Designing a nanobody against a DUF3000 domain-containing protein

The target is a DUF3000 domain-containing protein from Propionibacteriaceae.

Target sequence: MAADSDETAARQRFDSLVVAIEQFHWRADVSVQTIAAPQRLAEYSYALEADLGRHDEELGSGRLVMLHDPLGSDAWQGTHRLVSLVRADTDFELVTDPLIGEVGWSWFTEALDERKARYRAPAGTVTVVSSRFFGDMNTEPDRAEVEIRTSWTPVLDATTDITAHLAAWQALICHVAGLPPLPEGISPLIPRPWQGPSRDLGDELNNE

Starting nanobody, numbered sequentially rather than by an antibody scheme: EVQLVESGGGLVQAGGSLRLSCVASGITLDRAIMAWYRQPPGNERDWVATIMGDKIAYADSVKGRFTVSRDNAKNTLYLQMNSLEPEDTATYYCWDYLARIWGQGTLVTVSS

In silico complex, binder last:
């Protein structure tokens, strides 16, 4: 009886987080879809992918997994884990900076800190792959790809929910792709202006 | 470019053992969600095992016989397969879940 009640509560908490994720308002240039979560890594799991594009060109992409084990783990320092990959193609000159690893890591931590998305046990890698083209035939421009893999434990309570972490993750995708973040004060939690609106009302109040 | 290269497949008699390797380049396995899949001849790919950090999960059909491990210094994922059965005959693939990248595969044939 008690074990069944605890399992029900854990499932309900996780389902509430999934609902919050599904109600999150992404940037107009970010396309998001749910994907199959990894097999049996945790009691509860949810995964999504995001693509950032403009003018039919993909500028960057990401995949995010949310894991929950009610018993937690020491490695997580908590019961939830977010695991992320974000990548974009970029110009060779931008990734030849010897500090690119530190810069990429700072994009991740600053995205969370600026949005007050509290976290524990952050870990990750910044990987840069570049190609230089040589020879006397066609000259291709040098190419580079930046990949940032991170994992962290969100601190979730009555005052901080998962949506701050989604906003941070979206900002990370934009940084990796070379786009500025949304201006301060524009929150992905702000609903689209009510257009279909309640067409009954189509007034100034629905102009948000 | 990110690449995964499997090796270690071959012909083995039932009851035998093989160790498969998956060498990664262009990524760091330490922070990856990695998986082994297998595709029996004429069938779909079946999940075998997944590893992320210290967490490892196995399909019921291989639990107790197969062991996944990782060597971060060599950036290599392993699948130790013991007590092999003819039903384990398949092409084995490693897979990077987050990057959605498959290796080429390595064929394992278990003869009775």
């Amino acid at each position: 009886m008690a074990a069944d009640s605890d399992e029900t509560a854990a499932r309900q908490r996780f389902d509430s987080l999934v609902v919050a994720i599904e109600q999150f308002h992404w940037r107009a240039d970010v396309s998001v879809q749910t994907i199959a979560a990894p097999q049996r890594l945790a009691e509860y799991s949810y995964a999504l992918e995001a693509d950032l594009g403009r003018h039919d060109e993909e500028l960057g992409s990401g995949r995010l997994v949310m894991l929950h084990d009610p018993l937690g783990s020491d490695a997580w320092q908590g019961t939830h884990r977010l695991v992320s990959l974000v990548r974009a193609d970029t110009d060779f000159e931008l990734v030849t900076d010897p500090l690119i690893g530190e810069v990429g890591w700072s994009w991740f931590t600053e995205a969370l800190d600026e949005r007050k998305a509290r976290y524990r046990a952050p870990a990750g890698t910044v990987t840069v792959v570049s190609s230089r083209f040589f020879g006397d035939m066609n000259t291709e421009p040098d190419r580079a790809e930046v990949e940032i893999r991170t994992s962290w434990t969100p601190v979730l309570d009555a005052t901080t929910d998962i949506t701050a972490h989604l906003a941070a993750w979206q900002a990370l995708i934009c940084h990796v792709a070379g786009l500025p973040p949304l201006p301060e004060g524009i929150s992905p939690l702000i609903p689209r202006p009510w257009q279909g609106p309640s067409r009954d009302l189509g007034d100034e109040l629905n102009n948000e | 470019e990110v690449q995964l290269v499997e090796s270690g497949g071959g012909l083995v008699q039932a009851g035998g053992s093989l160790r498969l390797s998956c060498v990664a380049s262009g990524i760091t396995l330490d922070r990856a969600i990695m998986a082994w899949y297998r595709q029996p001849p004429g069938n779909e790919r079946d999940w075998v095992a997944t590893i992320m950090g210290d967490k490892i999960a196995y399909a019921d059909s291989v639990k107790g016989r197969f062991t996944v491990s990782r060597d971060n210094a060599k950036n290599t994922l392993y699948l130790q397969m013991n007590s092999l059965e003819p039903e384990d005959t398949a092409t084995y693939y490693c897979w990077d879940y987050l990057a959605r990248i498959w290796g080429q595969g390595t064929l394992v044939t278990v003869s009775s």

All structures and binding outcomes described here are computed predictions, not measurements.

Trial 1. The starting nanobody is our baseline, and the change is I33→N in CDR1. The isoleucine rests against target P38 and V83. Next to the baseline, the variant is predicted to bind worse. The nanobody adopts a different pose, with N33 touching target V103 and hydrogen bonding to target S106. A polar amide probably makes a poor partner for the nonpolar patch that isoleucine covers. We keep I33.

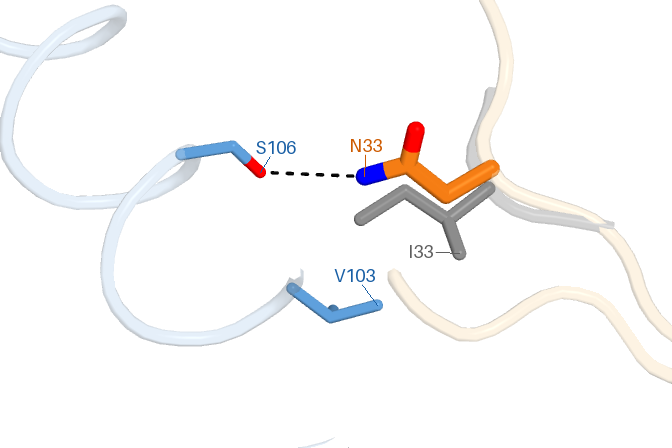
I33→N beside target V103 and S106, with the old binder overlaid on the new pose (old side chain gray, new one orange, target residues blue). Dashes in these pictures mark polar contacts in a single prediction; the text follows the consensus of the predictions, so the two can differ.

Trial 2. The change is M52→I in CDR2, where methionine touches target L41, L67 and V83. Relative to the baseline, this makes the nanobody a better predicted binder. I52 keeps target L41 and V83 but no longer reaches L67, and binder K55 loses its contact with target L41. The contacts alone do not explain the gain, though a less flexible hydrophobic side chain may cost less to hold in place. I52 joins the baseline.

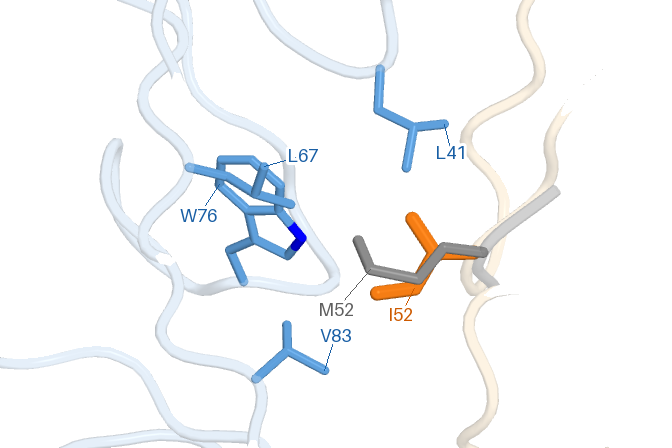
M52→I among target L41, L67, W76 and V83.

Trial 3. The changes are G26→I in CDR1 and L98→M in CDR3. G26 grazes target T127, while L98 lies against target R63 and L85 and hydrogen bonds to that arginine through its own backbone. With both changes made, the nanobody is expected to bind about equally well. I26 meets target V129, and M98 adds target V65, V83 and S84. Binder I33 gains target L41, but the backbone bond at 98 disappears and binder T28 leaves target T125. Gains and losses may cancel, and neither change is kept.

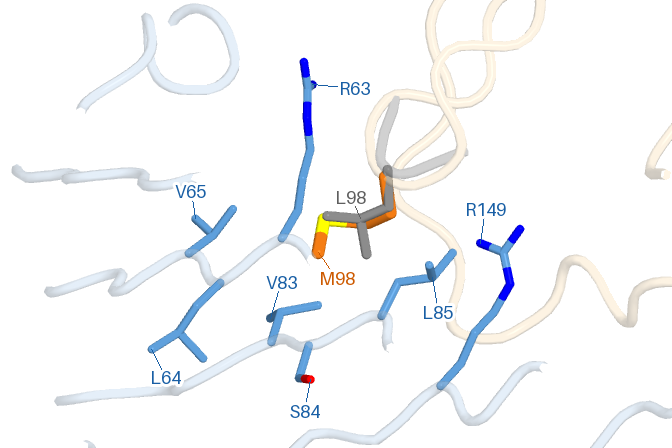
L98→M with target R63, V65, V83, S84 and L85.

Trial 4. The changes are T28→D in CDR1 and A99→L in CDR3. T28 sits on target T125, and A99 only brushes target R63, L85, R87 and R149. Predicted affinity falls sharply relative to the baseline. The pose shifts, with D28 still on target T125 and L99 against target L85. Leucine may be too bulky and nonpolar for a spot ringed by arginines, although this trial cannot separate the two changes. Both are dropped.

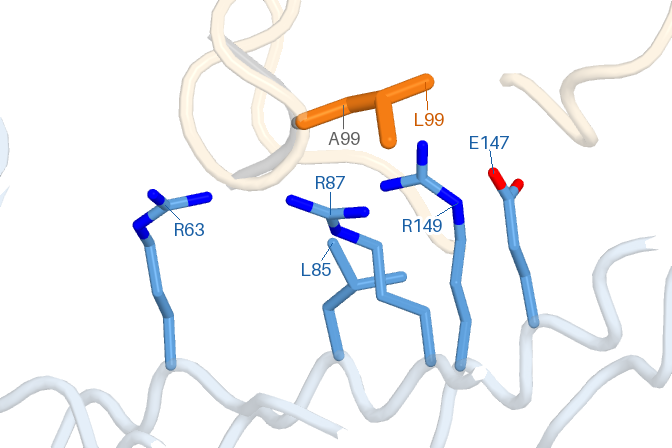
A99→L among target R63, L85, R87, E147 and R149.

Trial 5. We pair D54→E in CDR2 with L98→N. D54 has no stable contact with the target, whereas L98 touches target R63 and L85 and makes its backbone bond to the former. Against the baseline, the pair likely ties on predicted binding. E54 also lacks a partner, but the pose is different: N98 hydrogen bonds to target W107 and touches target H175. The tie therefore does not show that asparagine suits the original site. The baseline stands.

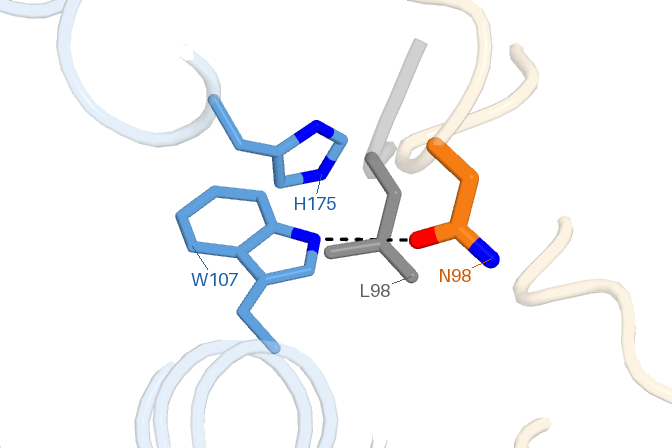
L98→N beside target W107 and H175, with the old binder overlaid on the new pose.

Trial 6. The changes are K55→L in CDR2, with Y97→M and L98→W in CDR3. K55 forms a salt bridge with target D69 and leans on target W76. Y97 hydrogen bonds to the backbone of target A36 and covers target A37, P38 and V65, while L98 holds target R63 and L85. Next to the baseline, the variant is predicted to bind far worse. No reliable pose emerges, so there are no new contacts to read. Losing the salt bridge, losing the tyrosine hydroxyl and crowding by tryptophan are all plausible causes. Nothing is kept.

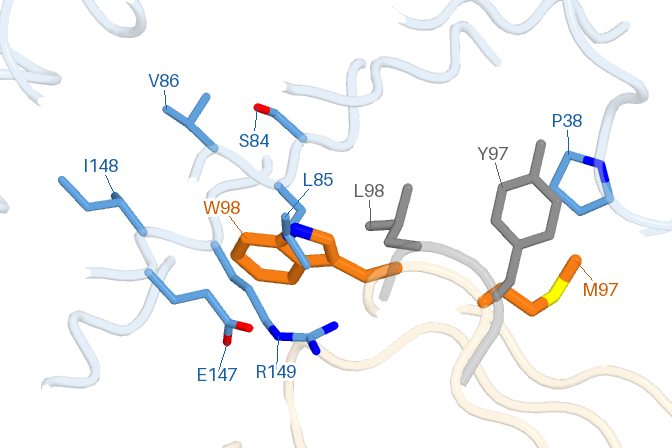
L98→W and Y97→M near target P38, S84, L85 and R149, with the variant overlaid on the earlier pose.

Trial 7. The change is R100→L in CDR3. This arginine forms a salt bridge with target E49 and lies against the like-charged target R63. Relative to the baseline, the change gives a roughly equivalent predicted binder. L100 still touches target R63. Removing the charge takes away both an attraction and a repulsion, which may balance. R100 stays.

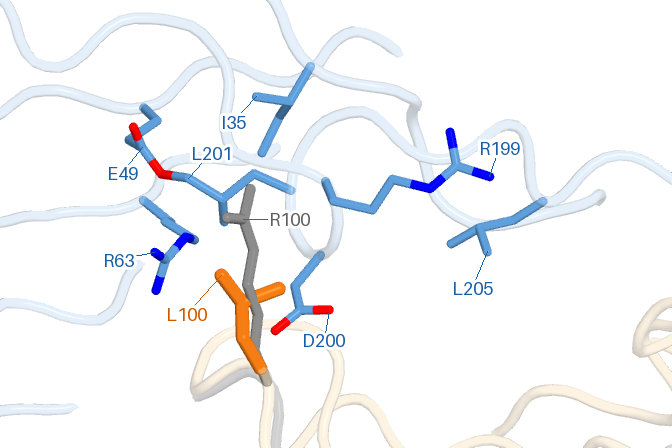
R100→L near target I35, E49, R63 and L205.

Trial 8. The change is R100→N, replacing the same arginine next to target E49 and R63. If it is made, the nanobody is expected to bind better. N100 stays against target R63 and hydrogen bonds to target D203. The backbone bond to target R63 passes from binder L98 to Y97. In CDR1, R31 trades target A123 for R149, I33 gains target L41, and T28 loosens from target T125. Since leucine only ties, the benefit probably comes from removing the charge while keeping a polar group. N100 joins the baseline.

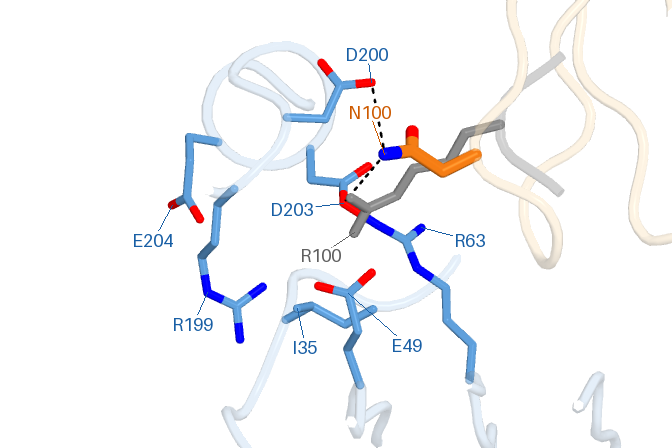
R100→N near target E49, R63 and D203.

Trial 9. The changes are I33→F, K55→R and L98→V. I33 touches target P38, L41 and V83; K55 engages target D69 and W76; and L98 lies on target R63, S84 and L85. Predicted affinity falls steeply relative to the baseline. The variant cannot be placed on the target with confidence, so contacts offer no explanation. Phenylalanine may overfill the space at 33, or valine may be too short at 98, but no single change can be blamed. All are dropped.

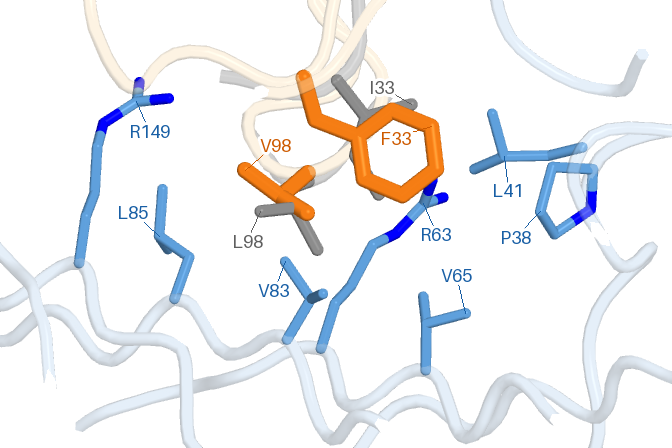
I33→F and L98→V with target P38, L41, R63, V83 and L85.

Trial 10. We combine R31→M in CDR1 with K55→R. R31 lies against target G124, T125 and R149, and K55 pairs with target D69 while touching target W76. Against the baseline, the pair likely wins on predicted binding. M31 keeps the old contacts and adds target A123 and T150. R55 keeps both partners and adds a hydrogen bond to the backbone of target L41, although binder I33 loses touch with that leucine. Methionine plausibly relieves repulsion from target R149, while arginine at 55 offers more hydrogen bond donors than lysine. Either or both could matter, and both join the baseline.

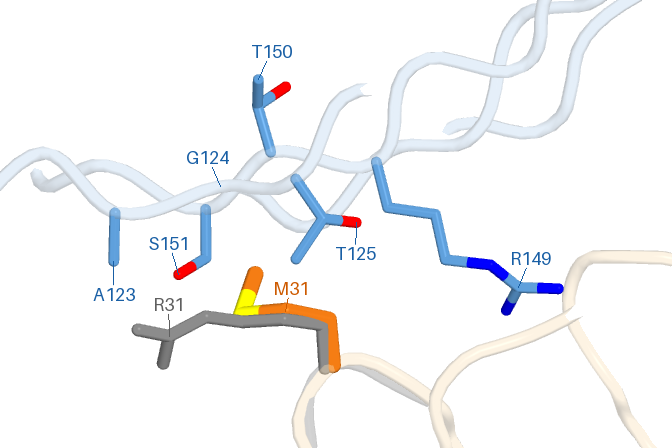
R31→M against target A123, G124, T125, R149 and T150.

Trial 11. The change is A57→M in CDR2, where alanine touches target R40. Next to the baseline, the variant is predicted to bind worse. M57 finds no partner beyond target R40. Binder I33 regains target L41, but in CDR3, Y97 loses packing against target A36 and L98 loses target S84. The long, flexible side chain may disturb the fit while adding little of its own. A57 stays.

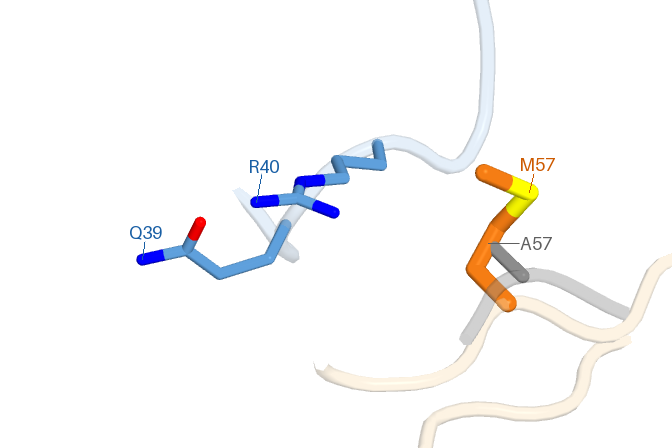
A57→M beside target Q39 and R40.

Trial 12. The changes are T28→D, I52→F and A57→P. T28 now only skims target T125, I52 touches target L41 and V83, and A57 touches target R40. Relative to the baseline, these changes make a better predicted binder. D28 settles on target T125, F52 adds target L67, and P57 adds target L41. Binder I33 also regains target L41, and the backbone of binder Y58 hydrogen bonds to target R40. The rigid aromatic ring may fill the hydrophobic patch more fully, and proline may steady the neighbouring backbone, but the credit belongs to the set. All three join the baseline. Because D28 is acceptable here, A99→L becomes the likelier cause of the loss in trial 4.

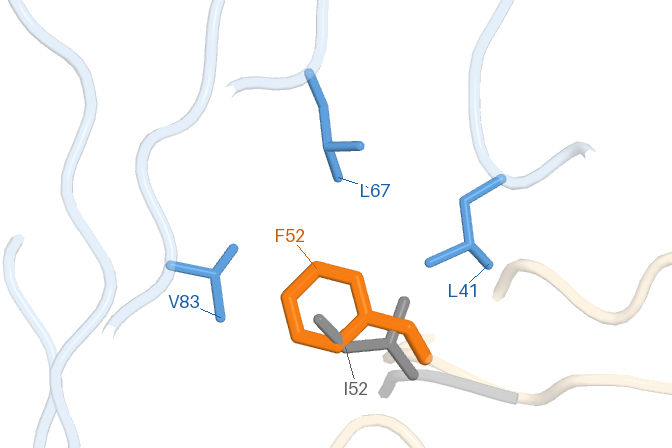
I52→F against target L41, L67 and V83.

Trial 13. The changes are I33→Y and N100→Y. I33 touches target P38, L41 and V83, while N100 in this baseline contacts only target R63. With both made, the nanobody is expected to bind far worse. Y33 loses target V83, and Y100 lies against target R63 and D203. Binder T50, Y97 and L98 lose target L41, A37 and S84, respectively. Such scattered losses suggest that a bulky ring wedges the surfaces apart. Neither change is kept.

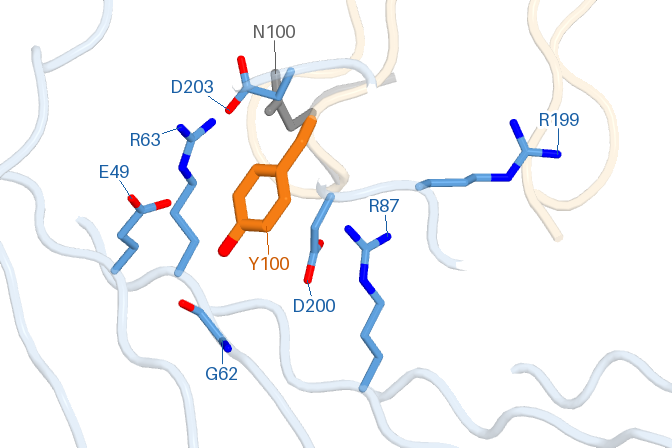
N100→Y near target E49, R63, R87 and D203.

Trial 14. Here N100→Y comes with W95→E, also in CDR3. N100 rests on target R63, which W95 only grazes. Predicted affinity stays about level with the baseline. Y100 keeps target R63, and E95 has no lasting contact. Tyrosine thus seems tolerable at 100, which points to I33→Y as the main problem in trial 13, unless E95 is masking a cost. The baseline is unchanged.

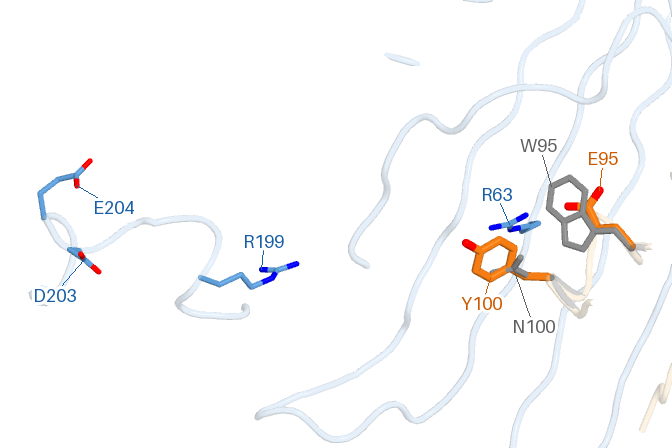
N100→Y and W95→E with target R63, R199, D203 and E204.

Trial 15. The changes are D28→N and P57→N. D28 touches target T125, and P57 touches target R40 and L41. Against the baseline, the pair likely ties on predicted binding. N28 keeps its contact, N57 touches target R40 and hydrogen bonds to its backbone, and binder T50 bonds to the backbone of target Q39. Binder positions 55 and 57 both lose packing against target L41, so new hydrogen bonds may simply offset lost nonpolar contact. Neither change is kept.

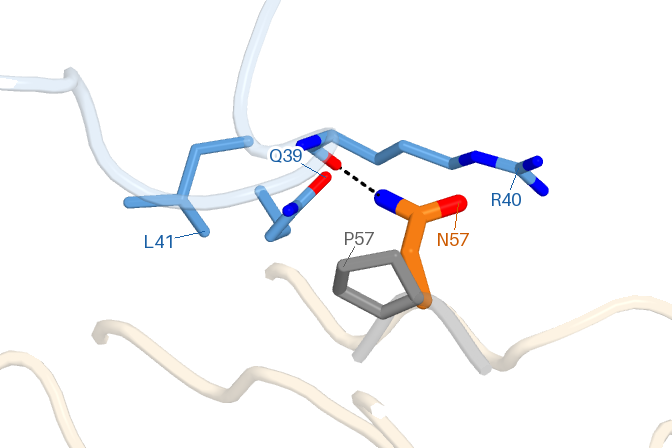
P57→N beside target Q39, R40 and L41.

The best design is that of trial 12, which differs from the start by T28→D, R31→M, M52→F, K55→R, A57→P and R100→N. It is predicted to bind far better than the starting nanobody, and its interface is modelled with confidence.

Final sequence: EVQLVESGGGLVQAGGSLRLSCVASGIDLDMAIMAWYRQPPGNERDWVATIFGDRIPYADSVKGRFTVSRDNAKNTLYLQMNSLEPEDTATYYCWDYLANIWGQGTLVTVSS

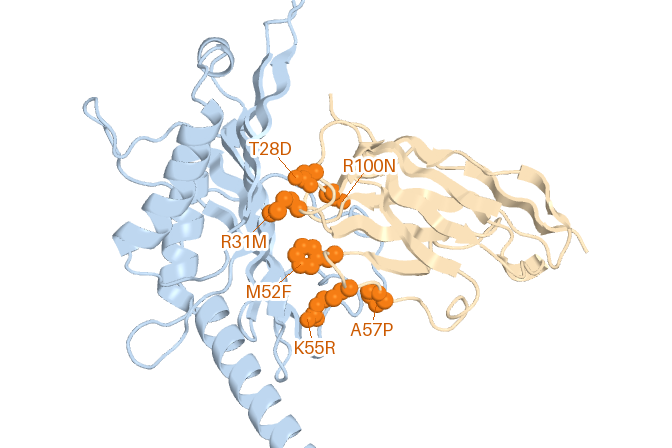
The final complex, with the target pale blue, the binder pale orange and side chains that differ from the start as orange spheres.

What does this target want from a binder? The predictions favor hydrophobic cover for target P38, L41, L67 and V83, supplied by binder positions 33 and 52. Position 52 does well with isoleucine or, alongside other changes, phenylalanine. Position 33 appears to need a medium aliphatic side chain, since every variant with asparagine, phenylalanine or tyrosine there fares worse. In CDR3, Y97 bonds to the backbone of target A36 and covers target A37, P38 and V65, while L98 covers target S84 and L85.

Around this core, the predictions favor matched charges: binder R55 with target D69, binder D60 with target R40, and binder D96 with target R149. They favor uncharged side chains where the starting arginines meet target arginines, namely methionine at binder position 31 and asparagine at 100. Compact residues suit binder position 57, and aspartate or asparagine both seem acceptable at 28. They argue against a long side chain at 57, added bulk at 33 or probably 99, and replacing the side chains at 55, 97 and 98 all at once.